# Mutating a minibinder against an IS200/IS605 family transposase

The target was an IS200/IS605 family transposase from the Terrabacteria group.

Target sequence: MSRKPYHSASHCKYLIQYHIIWCPKFRFSVLHGKADMTLKQILQKICEDYGYRIKALEVMPDHIHIFVDVPQTVAPCDVVRTLKSKSAIELFKAYPTLKRFYARCGVLWSRGYFISTVGQISEATVMQYIEEQKSHE

Starting binder sequence: QEYSREEIKYIARMFLEVIKESGANEAFYVDTETGRTLKLEVIPGTNRAVLYDEDDKPLEVIDIN

This is the structural model for those sequences.
């Protein structure tokens, strides 16, 4: 179920591709086994709910990197804040042991993130976005 | 604001991960607590990159390989 209306699509003509990396607090290698798989499912659900398109998602034991398309009207800091805050809540609910591990500081993720845009936005990507916008009019 | 030697090493390692995975010529680190940013730029035609602070002052030269 999507809670985000699509009404802002008429204000955005381009998709912006971001490659984002962030890490667990203190960069401990806590994202392995079932936590890895569950976090992937959580991030996929969040992106579905917010209209972000995942191009690639890899969870490593000590960091996450996600390659995602978002409308130009969405600030990258908001994308990262949404992904980090909601995934921390859900992952702690799924794994109380992990929540206990971080109980002293109360946070799952380190404070910063790494971000890059991948090359220029291709003409094909722009045309796809325009066609998607037209189908919703 | 200054970054400690340990912070620079950590940030540099993660920057290399971003560059390797994305193929981009530049990347940014954003500290969400302070709003400070760092920038990494790949030197064209080389296997080296420069890490800059938010005032574009070079902090480190990094071997991409």
């Amino acid at each position: 179920m999507s809670r985000k209306p699509y009404h802002s699509a008429s204000h955005c003509k381009y998709l912006i591709q971001y490659h984002i990396i962030w890490c667990p607090k203190f960069r401990f290698s806590v994202l392995h086994g079932k936590a890895d798989m569950t976090l992937k499912q959580i991030l996929q659900k969040i992106c579905e709910d917010y209209g972000y398109r995942i191009k690639a998602l890899e969870v490593m034991p000590d960091h996450i990197h996600i390659f995602v398309d978002v409308p130009q009207t969405v600030a990258p800091c908001d994308v990262v804040r949404t992904l980090k805050s909601k995934s921390a809540i859900e992952l702690f609910k799924a794994y109380p042991t992990l929540k206990r591990f971080y109980a002293r500081c109360g946070v799952l993720w380190s404070r910063g993130y790494f971000i890059s845009t991948v090359g220029q936005i291709s003409e094909a990507t722009v045309m796809q976005y325009i066609e998607e916008q037209k189908s919703h009019e | 604001q200054e970054y400690s030697r340990e912070e620079i090493k950590y940030i540099a390692r993660m920057f290399l991960e971003v560059i390797k995975e994305s193929g981009a010529n530049e990347a940014f680190y954003v500290d969400t607590e302070t709003g400070r940013t760092l920038k990494l730029e790949v030197i064209p035609g080389t296997n080296r990159a420069v890490l800059y602070d938010e005032d574009d002052k070079p902090l480190e030269v990094i071997d991409i390989n």

Every structure and every effect described here was computed, not measured.

## Round 1: M14→I/Y29→M

With M14→I/Y29→M installed, the design was predicted to be a far inferior binder. M14, in the binder's first helix, had rested against target F114, while Y29, in its first strand, had covered target G112, Y113 and F114. The variant could not be placed reliably on the target, so it had no new contacts to read. Disturbing two neighbours of F114 at once may have been too much. The starting design remained the template, the best design so far.

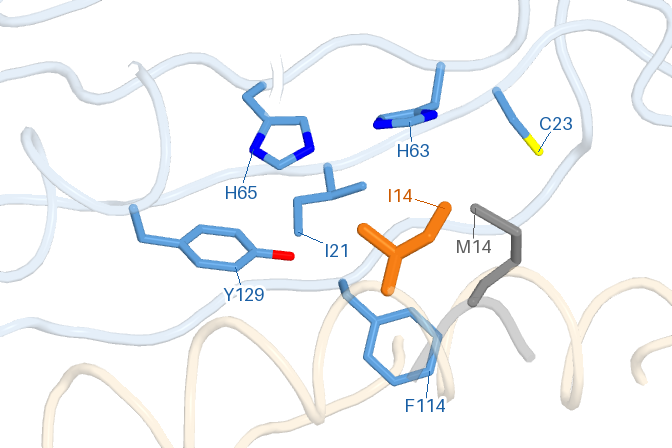
Binder M14→I near target I21, H63 and F114, with the old side chain gray, the new one orange and target residues blue. The close-ups each come from a single predicted structure, whose polar contacts are dashed; a bond that most other predictions lack is treated as absent in the text.

## Round 2: F15→A/E17→L/Y29→F

The binder was altered by F15→A/E17→L/Y29→F, and its predicted grip stayed about as it was. In the helix, A15 still met target F114, while L17 lost the glutamate's faint contact with target I21 and H65. F29 kept target G112 and F114 but left Y113. The binder shifted, gaining hydrogen bonds to target R111 and D62 as its M14 and V18 came off F114. Gains and losses may have cancelled, and the template was unchanged.

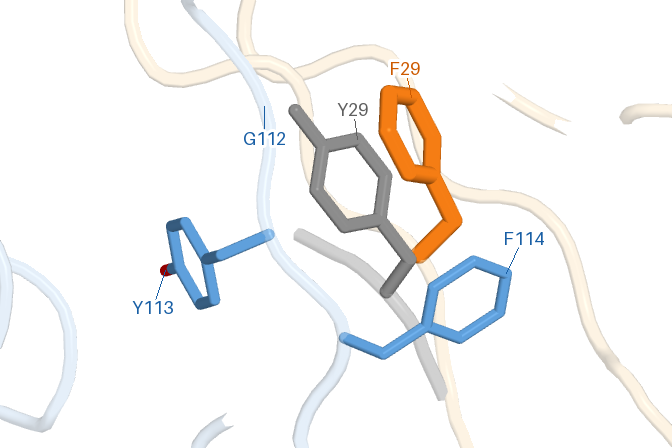
Binder Y29→F beside target G112, Y113 and F114, with the old binder laid onto the new pose.

## Round 3: M14→F/F15→M/V30→L

The M14→F/F15→M/V30→L variant was expected to bind far more weakly than the template, and it was dropped. Both helix residues had touched target F114, and V30, in the strand, had paired its backbone with target Y113. No dependable arrangement emerged afterwards. Extra bulk at 14 or 30 might have crowded the interface, but no single mutation could be blamed.

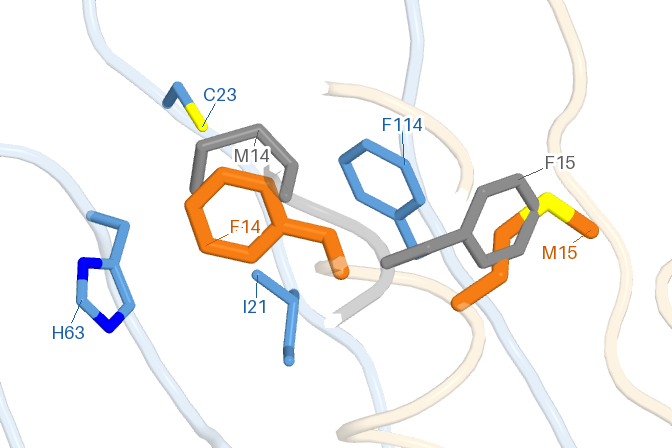
Binder M14→F/F15→M with target I21, C23, H63 and F114.

## Round 4: F28→L/Y29→M/V30→E

Carrying F28→L/Y29→M/V30→E, the design was modelled as a much poorer binder, so the template stood. This stretch had run alongside a target strand, with backbone hydrogen bonds from binder F28 to target I115 and from binder V30 to target Y113. The variant found no convincing position. Backbone pairing relies on side chains that favor an extended chain, and glutamate does so less than valine, which may have contributed.

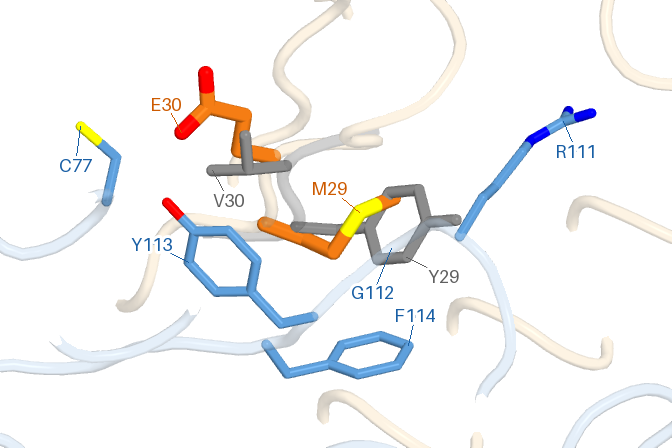
Binder Y29→M/V30→E near target G112, Y113 and F114, with the variant laid onto the earlier design's pose.

## Round 5: F15→Y/V30→A

The mutations F15→Y/V30→A loosened the predicted grip and were not kept. A30 preserved the valine's backbone bond and contact with target Y113. Y15, however, lay against target I21 and S116 instead of F114. The binder moved, and its M14 and V18 lost F114 too. Uncovering that ring was a plausible cost, although the smaller side chain at 30 could also have mattered.

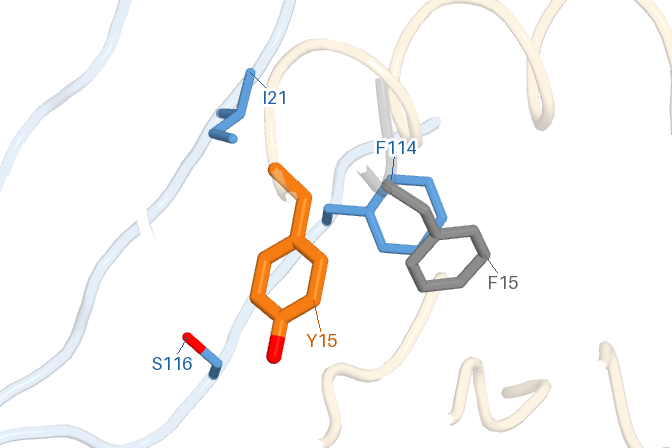
Binder F15→Y with target I21, F114 and S116.

## Round 6: F15→A

The F15→A variant was expected to bind far more tightly than the template, and it took over that role. Alanine touched target F114 just as phenylalanine had, so the contacts alone did not explain the gain. Perhaps a small side chain let the helix settle more comfortably over the target's ring, which would fit the poor showing of the variants with methionine or tyrosine here. Round 2 had included this same mutation, suggesting that E17→L, Y29→F or the pair had masked its benefit.

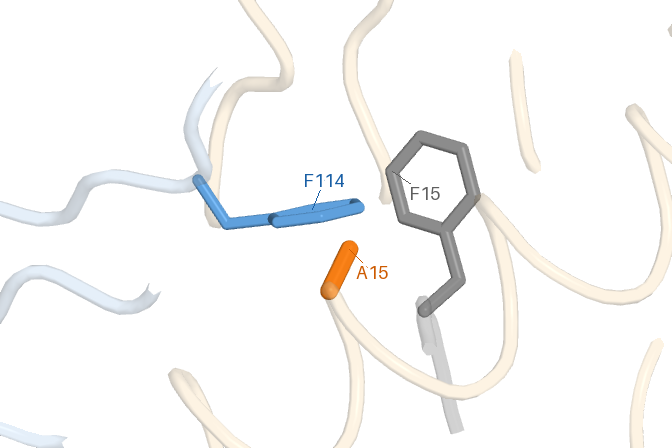
Binder F15→A beside target F114.

## Round 7: I11→L/D31→E

With I11→L/D31→E in place, the design was computed to be a far inferior binder and was set aside. I11, in the helix, had leaned on target F114, and D31, at the strand's end, had formed a salt bridge with target R111. The new complex was too uncertain to interpret. Both mutations conserved chemical character, so branching at 11 or reach at 31 probably mattered.

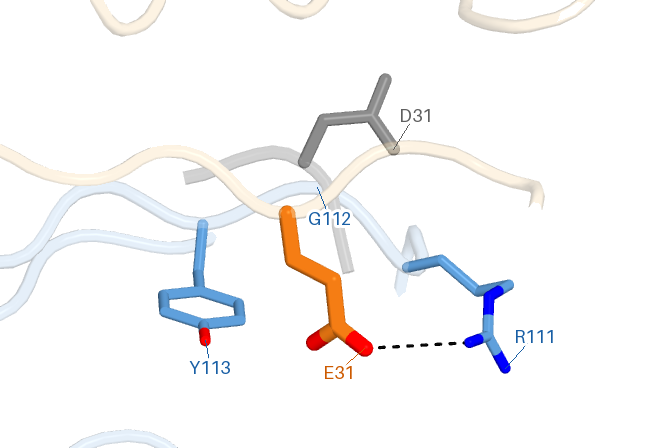
Binder D31→E near target R111, G112 and Y113.

## Round 8: E6→D/N25→M/Y29→I

The binder was changed by E6→D/N25→M/Y29→I, and its modelled hold slackened sharply, leaving the template as it was. Neither E6 in the helix nor N25 in a loop had held a steady contact, whereas Y29 had lain over target G112 and F114. The variant had no trustworthy placement. Losing the flat aromatic ring was the natural suspect, as glycine leaves room for one against the backbone, but that mutation was not isolated.

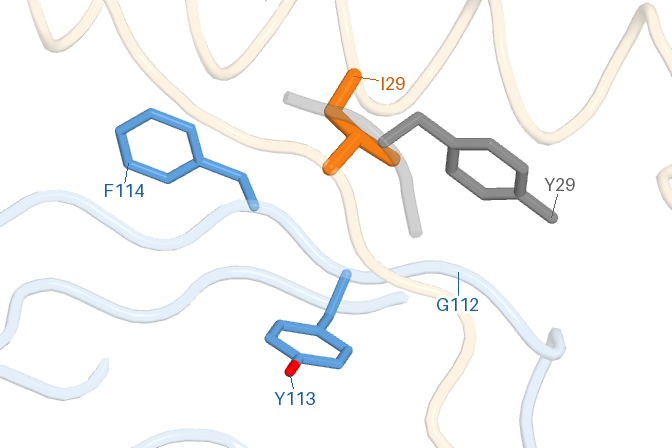
Binder Y29→I with target G112, Y113 and F114.

## Round 9: V18→L/T32→E

Compared with the template, the V18→L/T32→E variant was expected to bind more tightly, and both mutations were carried forward. In the helix, V18 had reached target I21, F114 and S116; the longer leucine kept these and added H19 and I115. In the loop after the strand, E32 gave up threonine's side-chain hydrogen bond to the backbone of target R111, retained the backbone pairing, and gained a salt bridge with target K84. Fuller packing, the new charge pair or both could have helped.

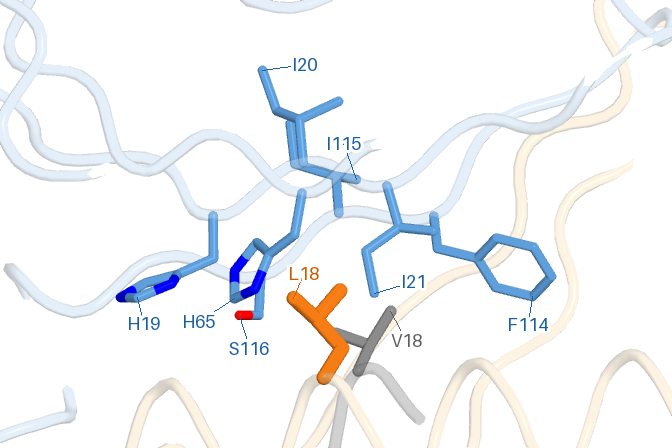
Binder V18→L among target H19, I21, F114, I115 and S116.

## Round 10: E33→V

With E33→V installed, the design was predicted to be a roughly equivalent binder, and the template kept E33. This loop glutamate had formed a salt bridge with target R111. Valine still touched the arginine without pairing with its charge, and binder D31 lost some contact with it too. Apparently neither loss cost much.

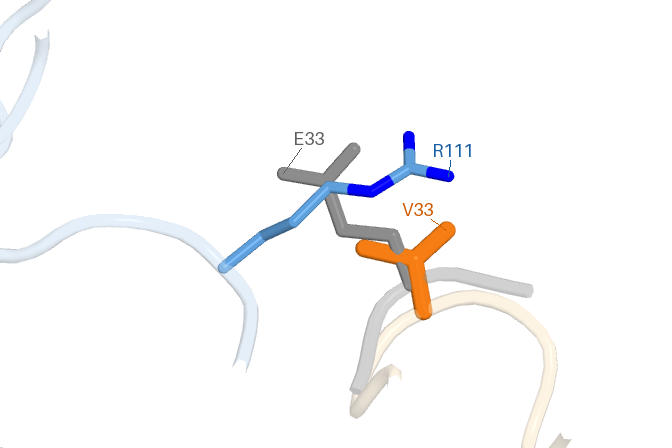
Binder E33→V beside target R111.

## Round 11: E33→L

The mutation E33→L left the computed grip about where it was and was not adopted. Like valine, leucine stayed against target R111 while forfeiting the salt bridge. Together, the two rounds suggested that a charge at 33 was dispensable, perhaps because binder D31 already paired with the same arginine.

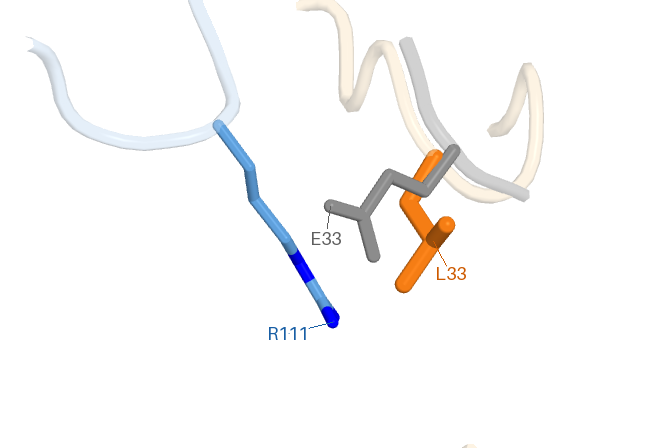
Binder E33→L beside target R111, with the old binder laid onto the new pose.

## Round 12: V30→Y/E32→Y

The V30→Y/E32→Y variant was expected to bind far more weakly, so the template stayed. Both positions retained their backbone bonds, to target Y113 and R111 respectively. Y32 touched target K84 but could not replace the glutamate's salt bridge. That loss, or the strain of fitting two large rings near target Y113, may have outweighed a new contact between binder E17 and target I21.

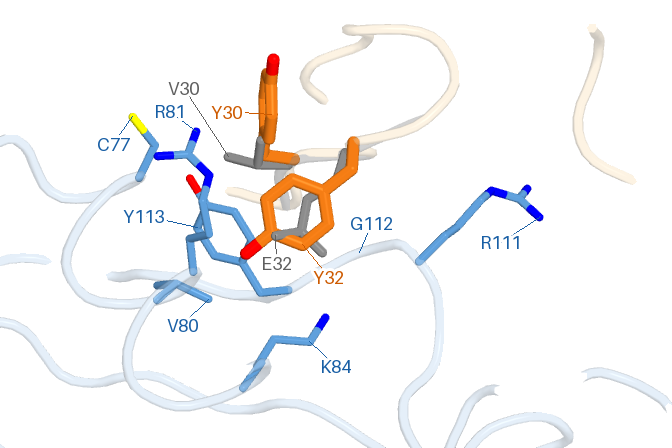
Binder V30→Y/E32→Y with target V80, K84, R111 and Y113.

## Round 13: Y3→E/S22→P/N25→H

Bearing Y3→E/S22→P/N25→H, the design was modelled as a much poorer binder and was discarded. Loop position 3 only grazed the target before and after, and 25 made no lasting contact. S22, late in the helix, had touched target H19 and hydrogen-bonded to S116; proline did neither. The binder shifted, and despite new contacts elsewhere, its M14 and L18 left target F114. Proline, lacking a backbone amide hydrogen, may have distorted the helix.

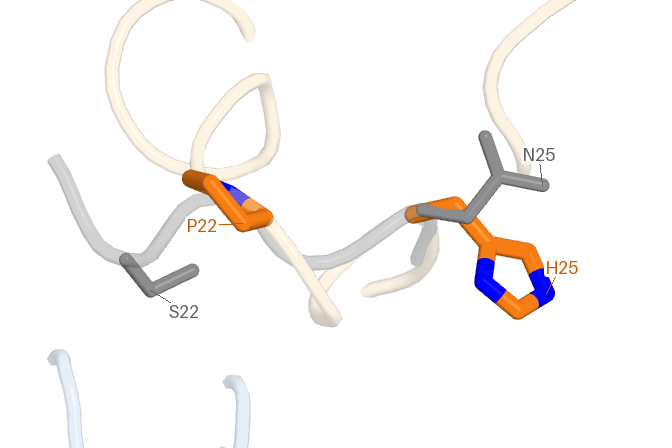
Binder S22→P/N25→H, with the old binder laid onto the new pose and no target residue close enough to draw.

## Round 14: F28→W

The binder was altered by F28→W, and its predicted hold was essentially unchanged. Tryptophan kept the strand's backbone bond to target I115 and added packing against I115, S116, E123 and V126. Meanwhile, binder Y10 lost target C23, and binder M14 lost target I21. The strand seemed to gain what the helix gave up, and the template retained F28.

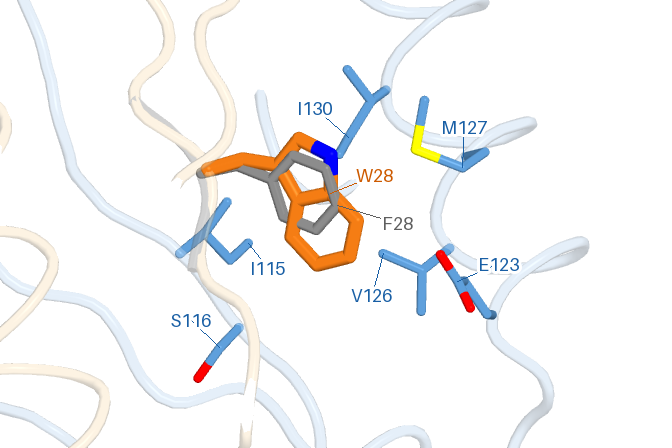
Binder F28→W near target I115, S116, E123 and V126, with the old binder laid onto the new pose.

## Round 15: L18→Q/A24→L/E33→M

Far weaker binding was expected of the L18→Q/A24→L/E33→M variant, and it was not taken forward. Q18 kept leucine's neighbours and added hydrogen bonds to the backbone of target H19 and I115. In the loop, L24 reached target T117 and V118, where alanine had only skimmed the surface. M33 lost the bridge to target R111, which had mattered little before, and binder M14, S22 and D31 each lost some packing. Burying a polar amide at 18 may have cost more than its hydrogen bonds repaid, though L24 could also have disturbed the fit.

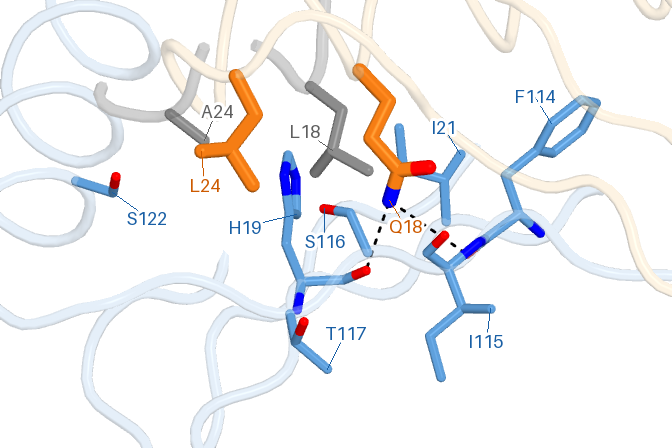
Binder L18→Q/A24→L with target H19, I21, F114, I115, S116 and T117.

## Round 16: Y29→F/D31→Q

With Y29→F/D31→Q installed, the design was predicted to be an inferior binder, and the template held. F29 covered the same target residues as tyrosine. Neutral Q31, however, lost the salt bridge and all steady contact with target R111. Binder E32 also let go of that arginine, bonding to the backbone of target G112 instead. The contacts pointed toward the missing charge at 31, without clearing Y29→F.

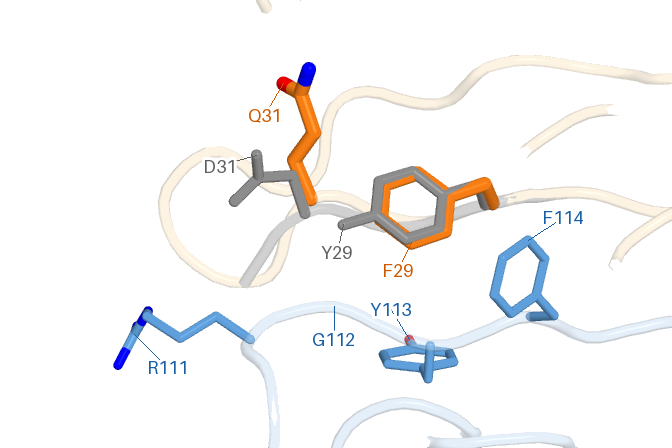
Binder Y29→F/D31→Q with target R111, G112, Y113 and F114.

## Round 17: Y10→W/E21→K/T37→V

The binder was changed by Y10→W/E21→K/T37→V, and its predicted grip tightened, making this the new template. In the helix, W10 kept tyrosine's contacts with target C23 and R27 and extended to F114. K21 still lay against target H65 and gained a salt bridge with E58, which glutamate could not have made. Binder E17 also settled against target I21. Position 37, in the second strand, made no steady contact either way. The helix mutations were the likelier contributors, but none of the three was tested alone.

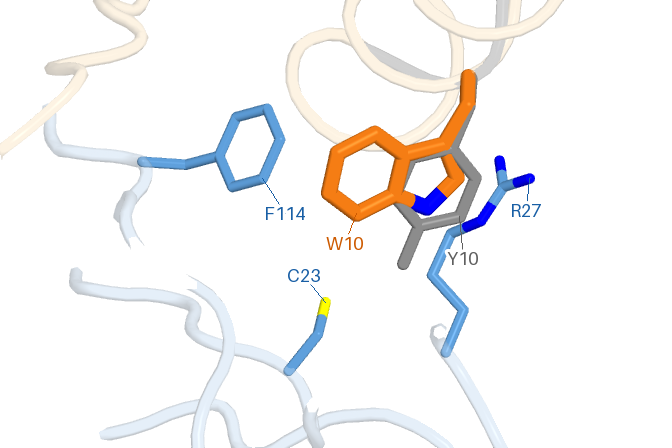
Binder Y10→W with target C23, R27 and F114, with the old binder laid onto the new pose.

## The design with Y10→W/F15→A/V18→L/E21→K/T32→E/T37→V

The round 17 design was the best overall, with a confidently modelled interface and far stronger predicted binding than the start.

Final binder sequence: QEYSREEIKWIARMALELIKKSGANEAFYVDEETGRVLKLEVIPGTNRAVLYDEDDKPLEVIDIN

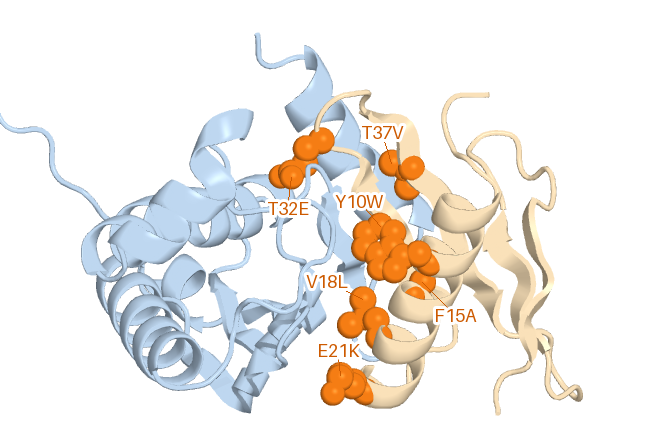
The whole final complex, with the target pale blue, the binder pale orange and side chains that differ from the start as orange spheres.

## What the target wanted from a binder

The predictions favored a helix and a strand closing around target F114. On the binder's helix, that meant hydrophobic W10, I11 and M14, a small alanine at 15, and leucine at 18 reaching toward target H19 and I21. Only the alanine's benefit was shown in isolation. Along the binder's strand, F28 and V30 paired their backbones with target I115 and Y113, while aromatic Y29 covered target G112 and F114.

Around that core, the predictions favored complementary polar groups: binder K21 with target E58, binder S22 with target S116, binder D31 with target R111, and binder E32 with target K84. Binder position 33 tolerated valine or leucine, and 28 tolerated tryptophan, without benefit.

The warnings came mostly from combined mutations and were therefore less certain. The predictions argued against bulk at binder positions 15 and 30, a polar residue at 18, proline at 22, loss of the ring at 29, and loss of the negative charge at 31 or 32. Even conservative mutations at 11, 14 and 31 appeared in variants with far weaker predicted binding, and added contacts were no guarantee of a better design.